# A Nanobody Against a DUF2380 Domain Protein: Side Chains at a Helix-and-Strand Surface

## The Target and Its Site

The target was a DUF2380 domain-containing protein from the bacterium *Corallococcus*; the sequence used may be a single domain of it. The binder was a nanobody, numbered sequentially along the chain shown.

Target sequence: MPSEVKRQKAMEEWAKRPKERHHIFPQAFKNHFDAKLIDIHQYVIAIDADLHRRIHRGAGGGPWNQDWQIFIDDQGQRGSREQHFDYASLMIQKYGLFGLTMTYWQQVDLAPIPVGD

Starting binder sequence: QVQLVESGGGLVQAGGSLRLSCAASGRTYIILFMGWFRQAPGKERESVAAIMWVGGDTHYADSVKGRFTISRDNSKNTVYLQMNSLKPEDTAVYYCAAFTIESLVKGGGNAYWGQGTQVTVSS

Predicted complex (target, then binder):
């Protein structure tokens, strides 16, 4: 199948690229997320190292942290836990992590999740 | 916990159309994206289409691109697969799946799956 060959090739290229750990909910705001019952260490993903450096480049932990600061200052103090996950999803899309997510989606195990796993 | 219910499957002649629905309920705020997968008898389950839960970006398998359209109704927490120009090789059980931020973190373990709906395309 041509799409299966494309998927396998994409997975091979992804595997070769350098990766860095990325906290979806930044460590800089850990106390805020704790108050929302969000354990930030449960939401760490491996992303492309060049992308990770780009989204953290500059003052204040870079654009990623600056956007979270704006959300927290504007809505996050009174915002629900659900609103924080919605914002995390928007951040993933804004910074192009969706492309890596879709590569991950193509790699997702299609077997049902076992009970108790 | 996320619950998914598929509907809209059935028997259709080649060249025809069907629309599948997948209604999500429960903790839907943890969903990052949803997708449709299919499994024909004797074959491995394969990806068909995906849509981001927020923002709505879409992706398709090459085999269905141009014929199938995935979409979302924000007000109903429901994702649709419009299947046009159906072919006998599209015959399969179609499954809806929800992938969460936790699915990303754990590297592919924690998708939520619907029960499946049969699509049969006769020649």
């Amino acid at each position: 199948m041509p799409s299966e060959v494309k998927r396998q090739k994409a997975m091979e290229e992804w595997a070769k690229r350098p990766k860095e750990r990325h906290h979806i909910f930044p460590q800089a705001f850990k106390n805020h997320f704790d108050a929302k019952l969000i354990d930030i260490h449960q939401y760490v993903i491996a992303i492309d190292a060049d992308l990770h450096r780009r989204i953290h480049r500059g003052a204040g932990g870079g654009p990623w942290n600056q956007d979270w600061q704006i959300f927290i200052d504007d809505q996050g103090q009174r915002g629900s836990r659900e609103q924080h996950f919605d914002y995390a999803s928007l951040m993933i899309q804004k910074y192009g992590l969706f492309g890596l997510t879709m590569t991950y989606w193509q790699q997702v195990d299609l077997a049902p999740i076992p009970v108790g796993d | 916990q996320v619950q998914l219910v598929e509907s809209g499957g059935g028997l259709v002649q080649a060249g025809g159309s069907l629309r599948l629905s997948c209604a999500a309920s429960g903790r839907t705020y943890i969903i990052l994206f949803m997708g449709w997968f299919r499994q024909a008898p004797g074959k491995e389950r394969e990806s068909v289409a995906a849509i981001m839960w927020v923002g709505g970006d879409t992706h398709y398998a090459d085999s269905v691109k141009g014929r199938f359209t995935i979409s979302r109704d924000n007000s109903k927490n429901t994702v649709y697969l419009q299947m046009n120009s159906l072919k006998p090789e599209d015959t399969a059980v179609y499954y809806c799946a929800a992938f969460t931020i936790e699915s990303l973190v754990k590297g592919g373990g924690n998708a939520y799956w619907g029960q499946g709906t049969q699509v049969t395309v006769s020649s």

The site combined a helix containing the target's Phe85, Ser89 and Ile92, a short strand around Tyr43 and Ile45, the loop at Phe98, and a second helix beginning near Thr101. Much of this surface is nonpolar, with charged residues such as Arg81 and Asp86 along one side. In the starting model, the binder's CDR1 and CDR2 lay mainly over the helices, while CDR3 reached from the strand to the second helix. Every structure and every effect on binding described here was computed, not measured in the laboratory.

## The Tip of CDR3 and the Face of CDR1

The first variant carried three CDR3 mutations: isoleucine in place of Ser103, methionine in place of Leu104 and leucine in place of Gly108. Ser103 had no steady contact with the target, Leu104 rested against Thr101, and Gly108 only grazed Val108 and Asp109. With all three mutations, affinity for the target was predicted to stay about the same, so the starting design remained the best design so far. The binder shifted, and Met104 now met the target's Ile45, Ile92 and Tyr104, while positions 103 and 108 made no steady contact. One nonpolar side chain had probably replaced another without clear net gain.

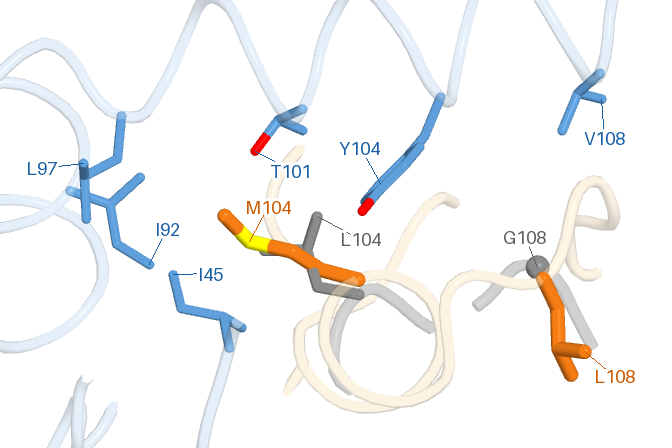
Methionine in place of Leu104 and leucine in place of Gly108, near the target's Ile45, Ile92 and Thr101, with old side chains gray, new ones orange and target residues blue. Throughout, dashed lines are the polar contacts of just the one model drawn; the discussion ignores those that don't recur across predictions.

The next variant combined arginine in place of Tyr29, threonine in place of Leu32 and glutamate in place of Gly108. Tyr29 had lain against the target's Glu82 and Phe85, Leu32 against Ser89 and Ile92, and Gly108 beside Val108 and Asp109. Relative to the best design so far, the three mutations were predicted to make the interaction neither stronger nor weaker, and the starting design was kept. Arg29 formed a salt bridge with the target's Asp86, but Thr32 made only slight contact with Ser89 and Ile92. The new charge pairing may have offset the lost nonpolar contact, though the mutations were not separated.

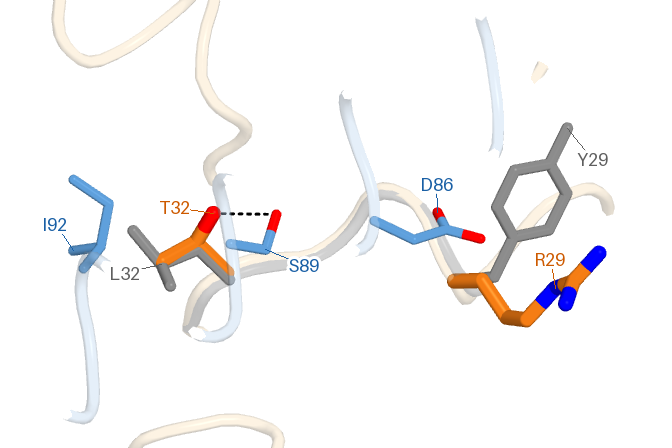
Arginine in place of Tyr29 and threonine in place of Leu32, near the target's Asp86, Ser89 and Ile92, with the old binder laid onto the new pose.

## Position 33 in CDR1

A single mutation followed: alanine in place of Phe33, whose ring had rested against the target's Thr101 and Trp105. Carrying alanine here, the binder was predicted to bind far better than the best design so far, and it replaced the starting design. The pose shifted so that Ala33, Leu32 and Phe99 all met the target's Phe98, and Leu104 moved from Thr101 to Ile92 and Phe98. Removing a bulky ring probably let the neighboring nonpolar side chains settle more closely around Phe98.

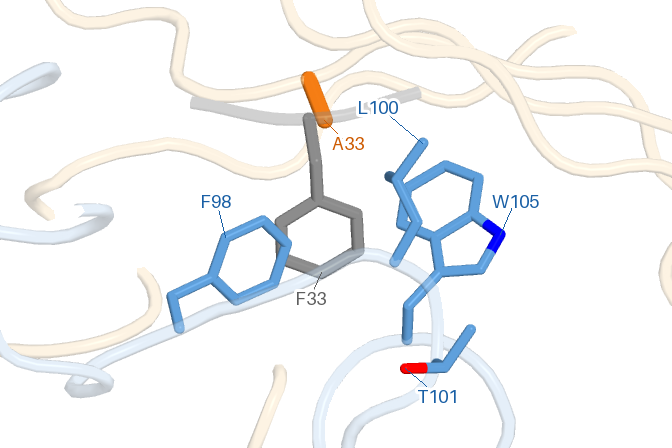
Alanine in place of Phe33, near the target's Phe98, Thr101 and Trp105.

## Position 104 in CDR3

In the new best design, Leu104 sat against the target's Ile92 and Phe98. One variant put threonine in place of Leu104. In simulations of the complex with the target, it bound far less favorably than the best design so far and was set aside. The model no longer placed the binder reliably, so its new contacts cannot be read. Threonine is shorter and more polar than leucine, which probably suits this nonpolar contact poorly.

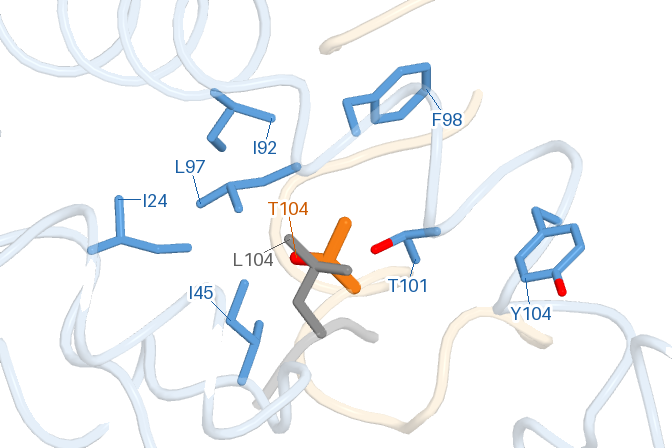
Threonine in place of Leu104, near the target's Ile45, Ile92 and Phe98.

Glycine in place of Leu104 was tried on the same background, where the leucine made the same two contacts. Binding was evaluated for this mutation, which was predicted to hurt binding severely, and the Ala33 design was retained. Again the computed complex was too uncertain to interpret in detail. Glycine has no side chain with which to replace the lost nonpolar contact, a likely reason for the decline.

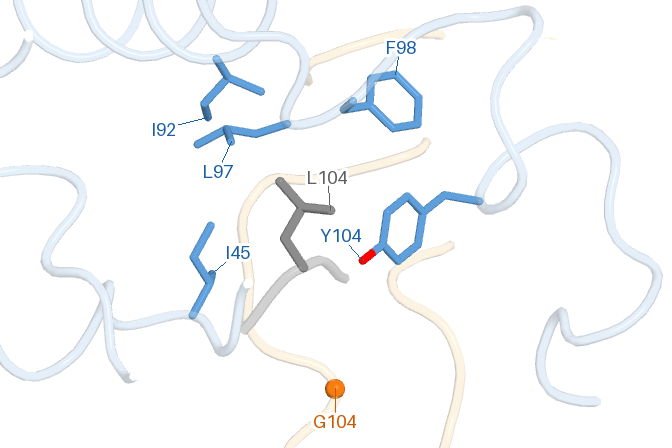
Glycine in place of Leu104, near the target's Ile45, Ile92 and Phe98, with the variant laid onto the earlier design's pose.

## The Base of CDR1 and the Span of CDR3

Another variant joined threonine in place of Ala33, alanine in place of Gly35 and threonine in place of Ile101. Ala33 touched the target's Phe98, Gly35 came only marginally near Trp105, and Ile101 lay against Phe85 and Ile92. With these mutations together, affinity was predicted to fall greatly, and the best design so far was unchanged. No trustworthy arrangement emerged from the model. Two of the mutations introduced a polar hydroxyl at nonpolar contacts, which may have contributed, but the share of each mutation is unknown.

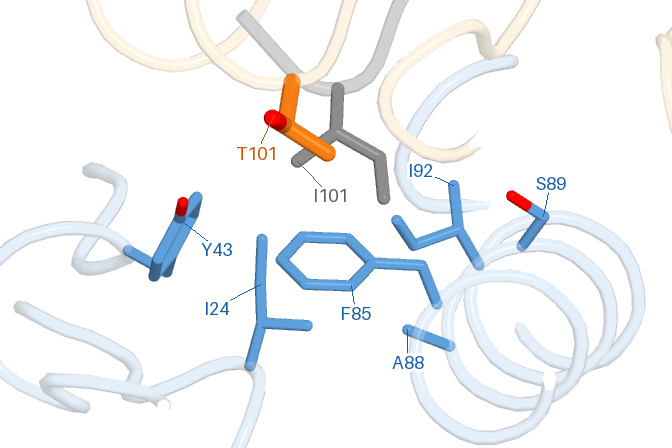
Threonine in place of Ile101, near the target's Tyr43, Phe85 and Ile92.

Next came threonine in place of Gly109, a CDR3 residue that had only brushed the target's Asp109, Leu110 and Ala111. Relative to the best design so far, this mutation was predicted to leave the interaction about equally strong, and it was not carried forward. Thr109 kept just a slight contact with Asp109. The position probably lay too far out for this change to matter much.

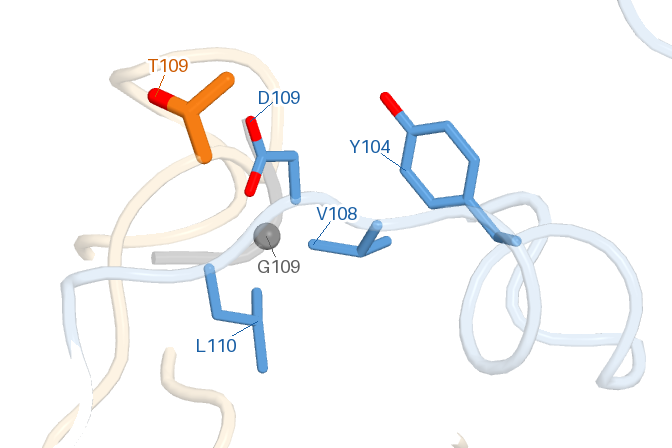
Threonine in place of Gly109, near the target's Asp109 and Leu110.

Valine was then placed at position 35 of CDR1, replacing the glycine that sat at the margin of the target's Trp105. Carrying valine there, the binder was predicted to bind about as well as the best design so far, which stayed in place. Val35 made only a faint contact with Leu110. The added nonpolar bulk apparently found little target surface to cover.

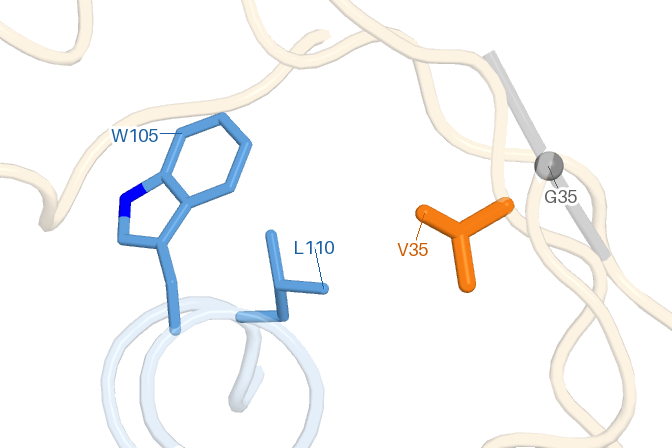
Valine in place of Gly35, near the target's Trp105 and Leu110.

## CDR2 and the Neighboring Loops

One variant combined isoleucine in place of Val54, threonine in place of Val105 and glutamate in place of Gly108. Val54, in CDR2, had met the target's Asp86, Ser89 and Leu90, and its backbone had hydrogen-bonded to Gln93. Val105 had rested against Tyr43 and Ile45, and Gly108 had skimmed Asp109. In simulations of the complex with the target, the triple variant bound far less favorably than the best design so far, and it was dropped. The pose moved: Ile54 now touched only Gln93, Thr105 kept Tyr43 but lost Ile45, and Glu108 was marginal to Trp105. Loss of nonpolar contact at the strand is one plausible cause, but the mutations cannot be told apart.

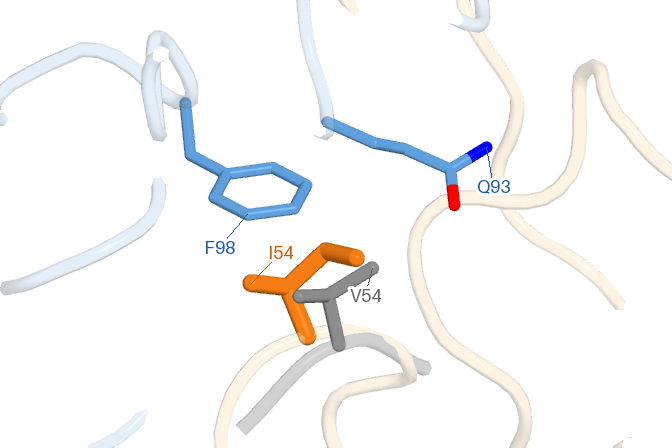
Isoleucine in place of Val54, near the target's Gln93 and Phe98, with the old binder laid onto the new pose.

Serine in place of Leu32 changed a CDR1 residue that had lain against the target's Ser89, Ile92 and Phe98. Binding was evaluated for this mutation, which was predicted to weaken it greatly, so Leu32 was kept. The model gave no dependable placement. Serine is small and polar, and it probably could not replace leucine's nonpolar contact with Ile92 and Phe98.

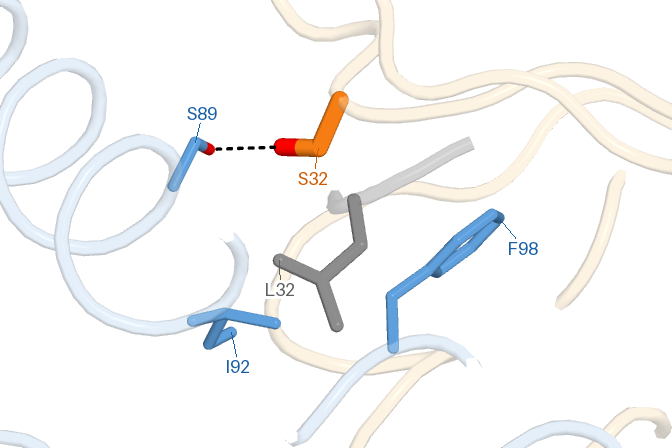
Serine in place of Leu32, near the target's Ser89, Ile92 and Phe98.

A further variant placed asparagine at Val54, phenylalanine at Ile101 and phenylalanine at Gly109. The old residues had met, respectively, Asp86, Ser89 and Leu90; Phe85 and Ile92; and, only slightly, Asp109, Leu110 and Ala111. With all three mutations, affinity was predicted to stay about level, and the best design so far stood. Asn54 hydrogen-bonded to the target's Ser89 and retained the backbone hydrogen bond to Gln93. Phe101 spread over Ile24, Tyr43, Phe85, Ala88, Ser89 and Ile92, and Phe109 reached Met11. The contacts do not explain why this broader coverage brought no predicted gain.

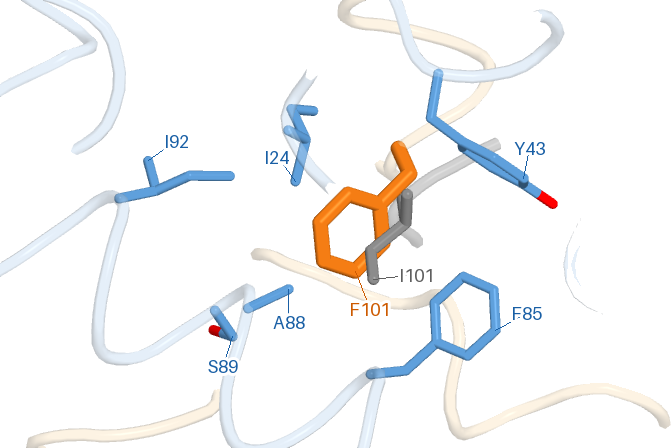
Phenylalanine in place of Ile101, near the target's Tyr43, Phe85 and Ile92.

## Position 29 in CDR1

Valine replaced Tyr29, which had hydrogen-bonded to the target's Arg81 and rested against both Arg81 and Phe85. Relative to the best design so far, this mutation was predicted to make the interaction weaker, and tyrosine was retained. Val29 had no steady contact with the target, although the shifted pose gained contacts elsewhere, at Thr101 and Trp105. Valine can neither hydrogen-bond through its side chain nor offer an aromatic ring, which probably accounts for the loss.

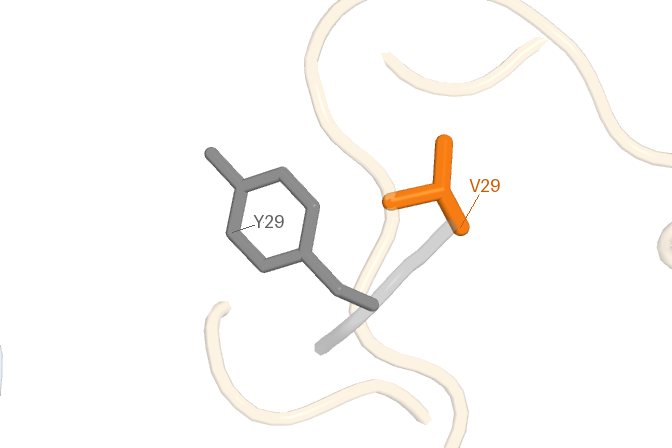
Valine in place of Tyr29, with the old binder laid onto the new pose and no target residue close enough to be drawn.

## The Glycine-Rich Stretch of CDR3

Three CDR3 mutations were made together: aspartate in place of Ser103, arginine in place of Gly108 and tyrosine in place of Asn110. Ser103 had no steady contact, Gly108 only grazed the target's Asp109, and Asn110 lay at the edge of Asp109 and Ala111. Carrying all three, the binder was predicted to bind better than the best design so far, and it became the new reference. Asp103 still made no steady contact, while Arg108 and Tyr110 came only marginally near Thr101 and Gln106. The pose shift also brought Ile101 against Ile24 and Leu104 against Ile45. Those added nonpolar contacts may have helped, but nothing here shows which mutation mattered.

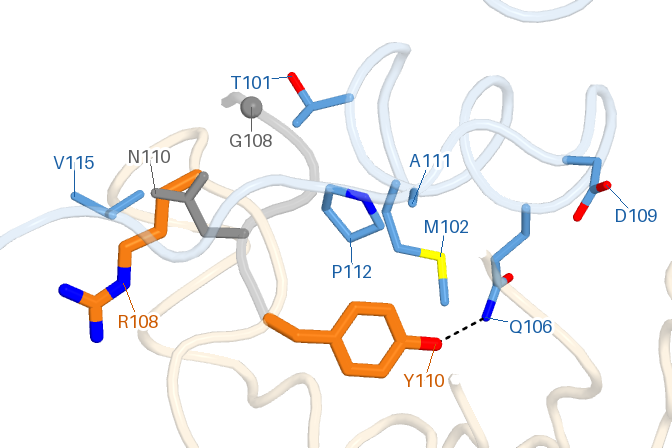
Arginine in place of Gly108 and tyrosine in place of Asn110, near the target's Thr101, Gln106 and Asp109.

Serine in place of Gly107 was tested on this new background; the glycine had only a glancing contact with the target's Thr101. In simulations of the complex with the target, the variant bound about as favorably as the best design so far, which was left unchanged. Ser107 stayed at the edge of Thr101 despite a shift in pose. So small a change at so slight a contact probably had little to act on.

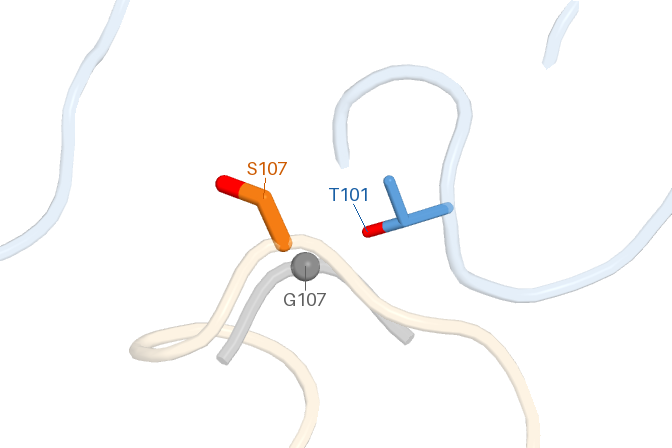
Serine in place of Gly107, near the target's Thr101.

## Leu32 and the Strand-Facing Side of CDR3

Alanine in place of Leu32 shortened the side chain that met the target's Ser89, Ile92 and Phe98. Binding was evaluated for this mutation, which was predicted to hurt binding severely, and leucine stayed. Ala32 made no steady contact, and in the shifted pose Ile101 lost Ile24 while Leu104 lost Ile45. Alanine is nonpolar but small, so the likely problem was too little side chain to reach the surface.

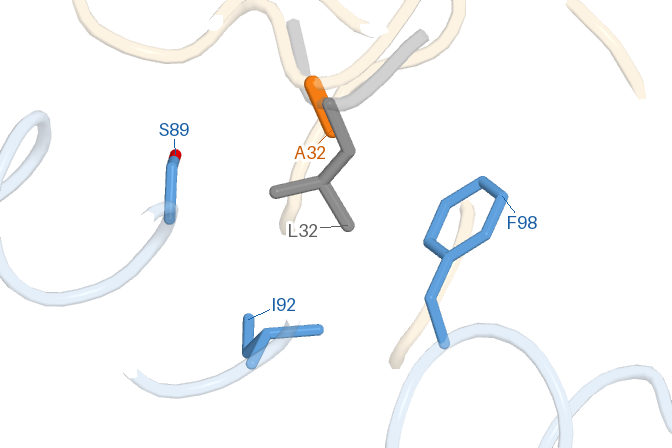
Alanine in place of Leu32, near the target's Ser89, Ile92 and Phe98.

The next variant carried phenylalanine in place of Val105, isoleucine in place of Arg108 and valine in place of Gly109. Val105 had rested against the target's Tyr43 and Ile45, Arg108 had been marginal to Thr101, and Gly109 had no steady contact. With these mutations, affinity was predicted to drop greatly, and the best design so far was kept. Phe105 held Ile45 but lost Tyr43, and neither Ile108 nor Val109 found a steady contact. Phenylalanine may have been too large for the space that valine filled, though the three effects were not isolated.

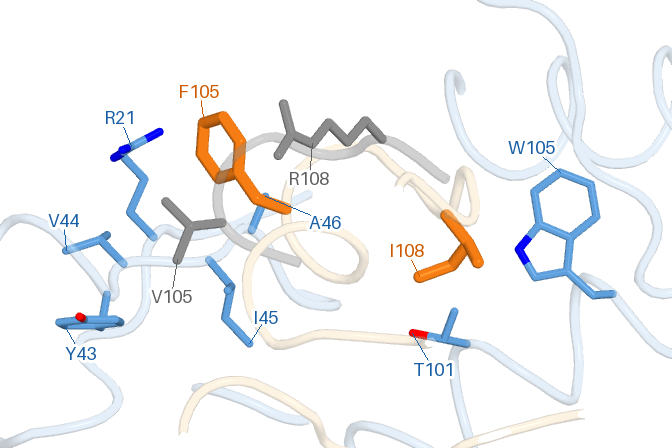
Phenylalanine in place of Val105 and isoleucine in place of Arg108, near the target's Tyr43, Ile45 and Thr101.

## Leu104 Between the Strand and the Phe98 Loop

Leu104 now touched the target's Ile45, Ile92 and Phe98. Tyrosine was put in its place. Relative to the best design so far, this mutation was predicted to weaken the interaction, and it was not adopted. Tyr104 kept all three contacts, added Ile24 and Leu97, and its side chain hydrogen-bonded to the backbone of Leu97; elsewhere, Phe99 lost Met102. The contacts alone do not account for the weaker prediction, though tyrosine's greater bulk may have carried a cost.

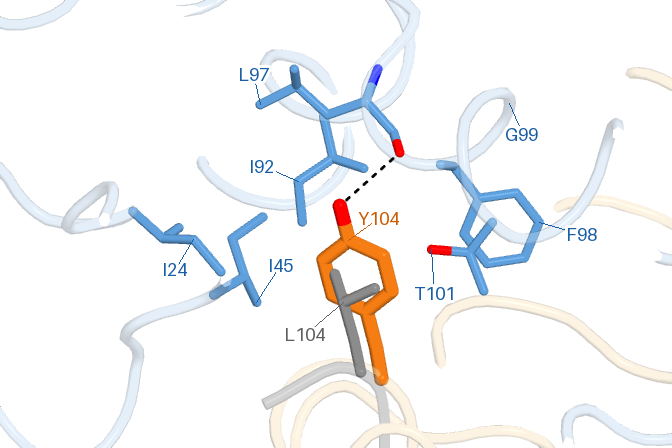
Tyrosine in place of Leu104, near the target's Ile45, Ile92, Leu97 and Phe98.

Valine in place of Leu104 altered the same three contacts while keeping the side chain nonpolar. Carrying valine, the binder was predicted to bind far worse than the best design so far, and leucine was retained. Val104 held only Ile45, and Leu32 also lost its contact with Phe98. Valine is shorter than leucine, so it probably could not span the gap to Ile92 and Phe98.

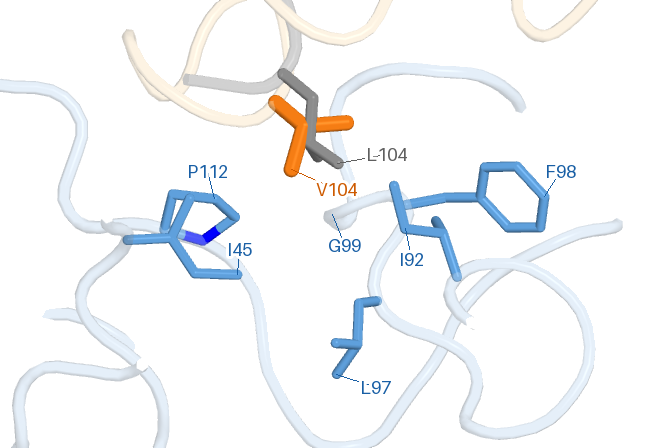
Valine in place of Leu104, near the target's Ile45, Ile92 and Phe98.

Proline in place of Leu104 again put those contacts with Ile45, Ile92 and Phe98 at stake. In simulations of the complex with the target, this variant bound far less favorably than the best design so far, and it was rejected. The model could not settle on a believable pose. Proline is compact and restricts the backbone, so it probably could not present a side chain as leucine did.

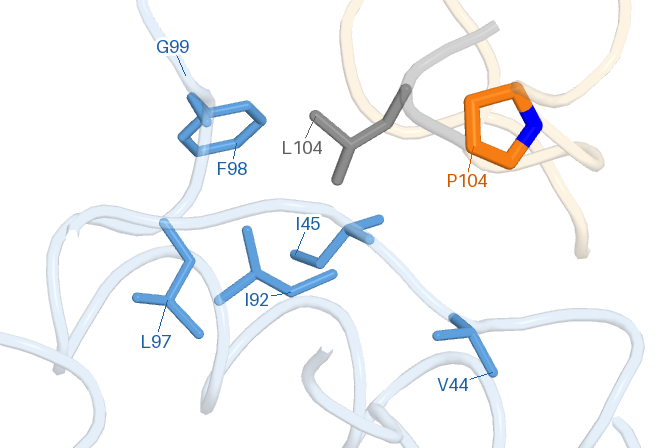
Proline in place of Leu104, near the target's Ile45, Ile92 and Phe98, with the variant laid onto the earlier design's pose.

## The Assembled Interface

The overall best design carried alanine at position 33, aspartate at 103, arginine at 108 and tyrosine at 110. It was predicted to bind far better than the starting design, with moderate confidence in the modelled interface.

Final binder sequence: QVQLVESGGGLVQAGGSLRLSCAASGRTYIILAMGWFRQAPGKERESVAAIMWVGGDTHYADSVKGRFTISRDNSKNTVYLQMNSLKPEDTAVYYCAAFTIEDLVKGRGYAYWGQGTQVTVSS

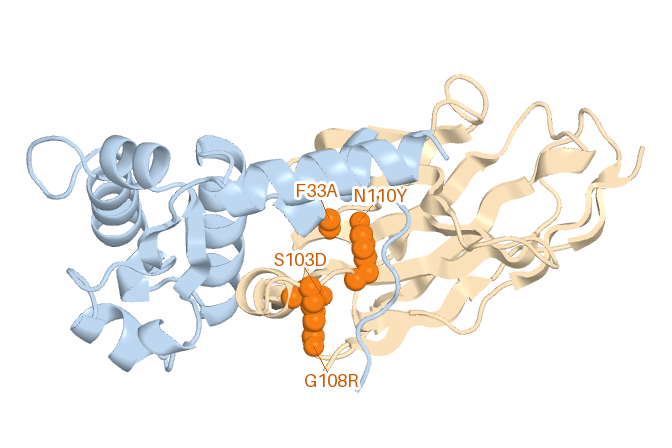
The whole final complex, with the target pale blue, the binder pale orange and the side chains that differ from the start shown as orange spheres.

## What This Target Wants from a Binder

The predictions favor a nonpolar core built around the target's Ile45, Ile92 and Phe98. Position 104 is its clearest requirement. Leucine was favored there over threonine, glycine, valine, proline and tyrosine, which argues for a nonpolar side chain of intermediate size. Methionine appeared only in the starting pose and alongside other mutations, so it remains an open alternative.

Position 32 also favors leucine: serine and alanine were each predicted to be far worse. Threonine did no evident harm in the starting design, but it came with a new salt bridge and in a different pose. At position 33, small alanine was strongly favored over phenylalanine. Threonine there belonged to a failing combination, so its own effect is unknown.

Around this core, position 29 favors tyrosine, which can both hydrogen-bond to Arg81 and lie against Phe85. Arginine, tested only in combination, may be another way to use the nearby acidic residues. Positions 101 and 105 appear to suit nonpolar side chains facing Phe85, Ile92, Tyr43 and Ile45, but every test there was part of a combination. At position 54, both valine and asparagine were compatible with good predicted binding, while the case against isoleucine is unresolved.

The outer part of CDR3 was more forgiving. Single changes at positions 107 and 109 made little predicted difference, and the set of aspartate at 103, arginine at 108 and tyrosine at 110 was favored only as a group. The predictions therefore advise against shortening or adding polarity to the leucines at 32 and 104, and against assuming that a larger side chain, or a longer list of contacts, means stronger binding.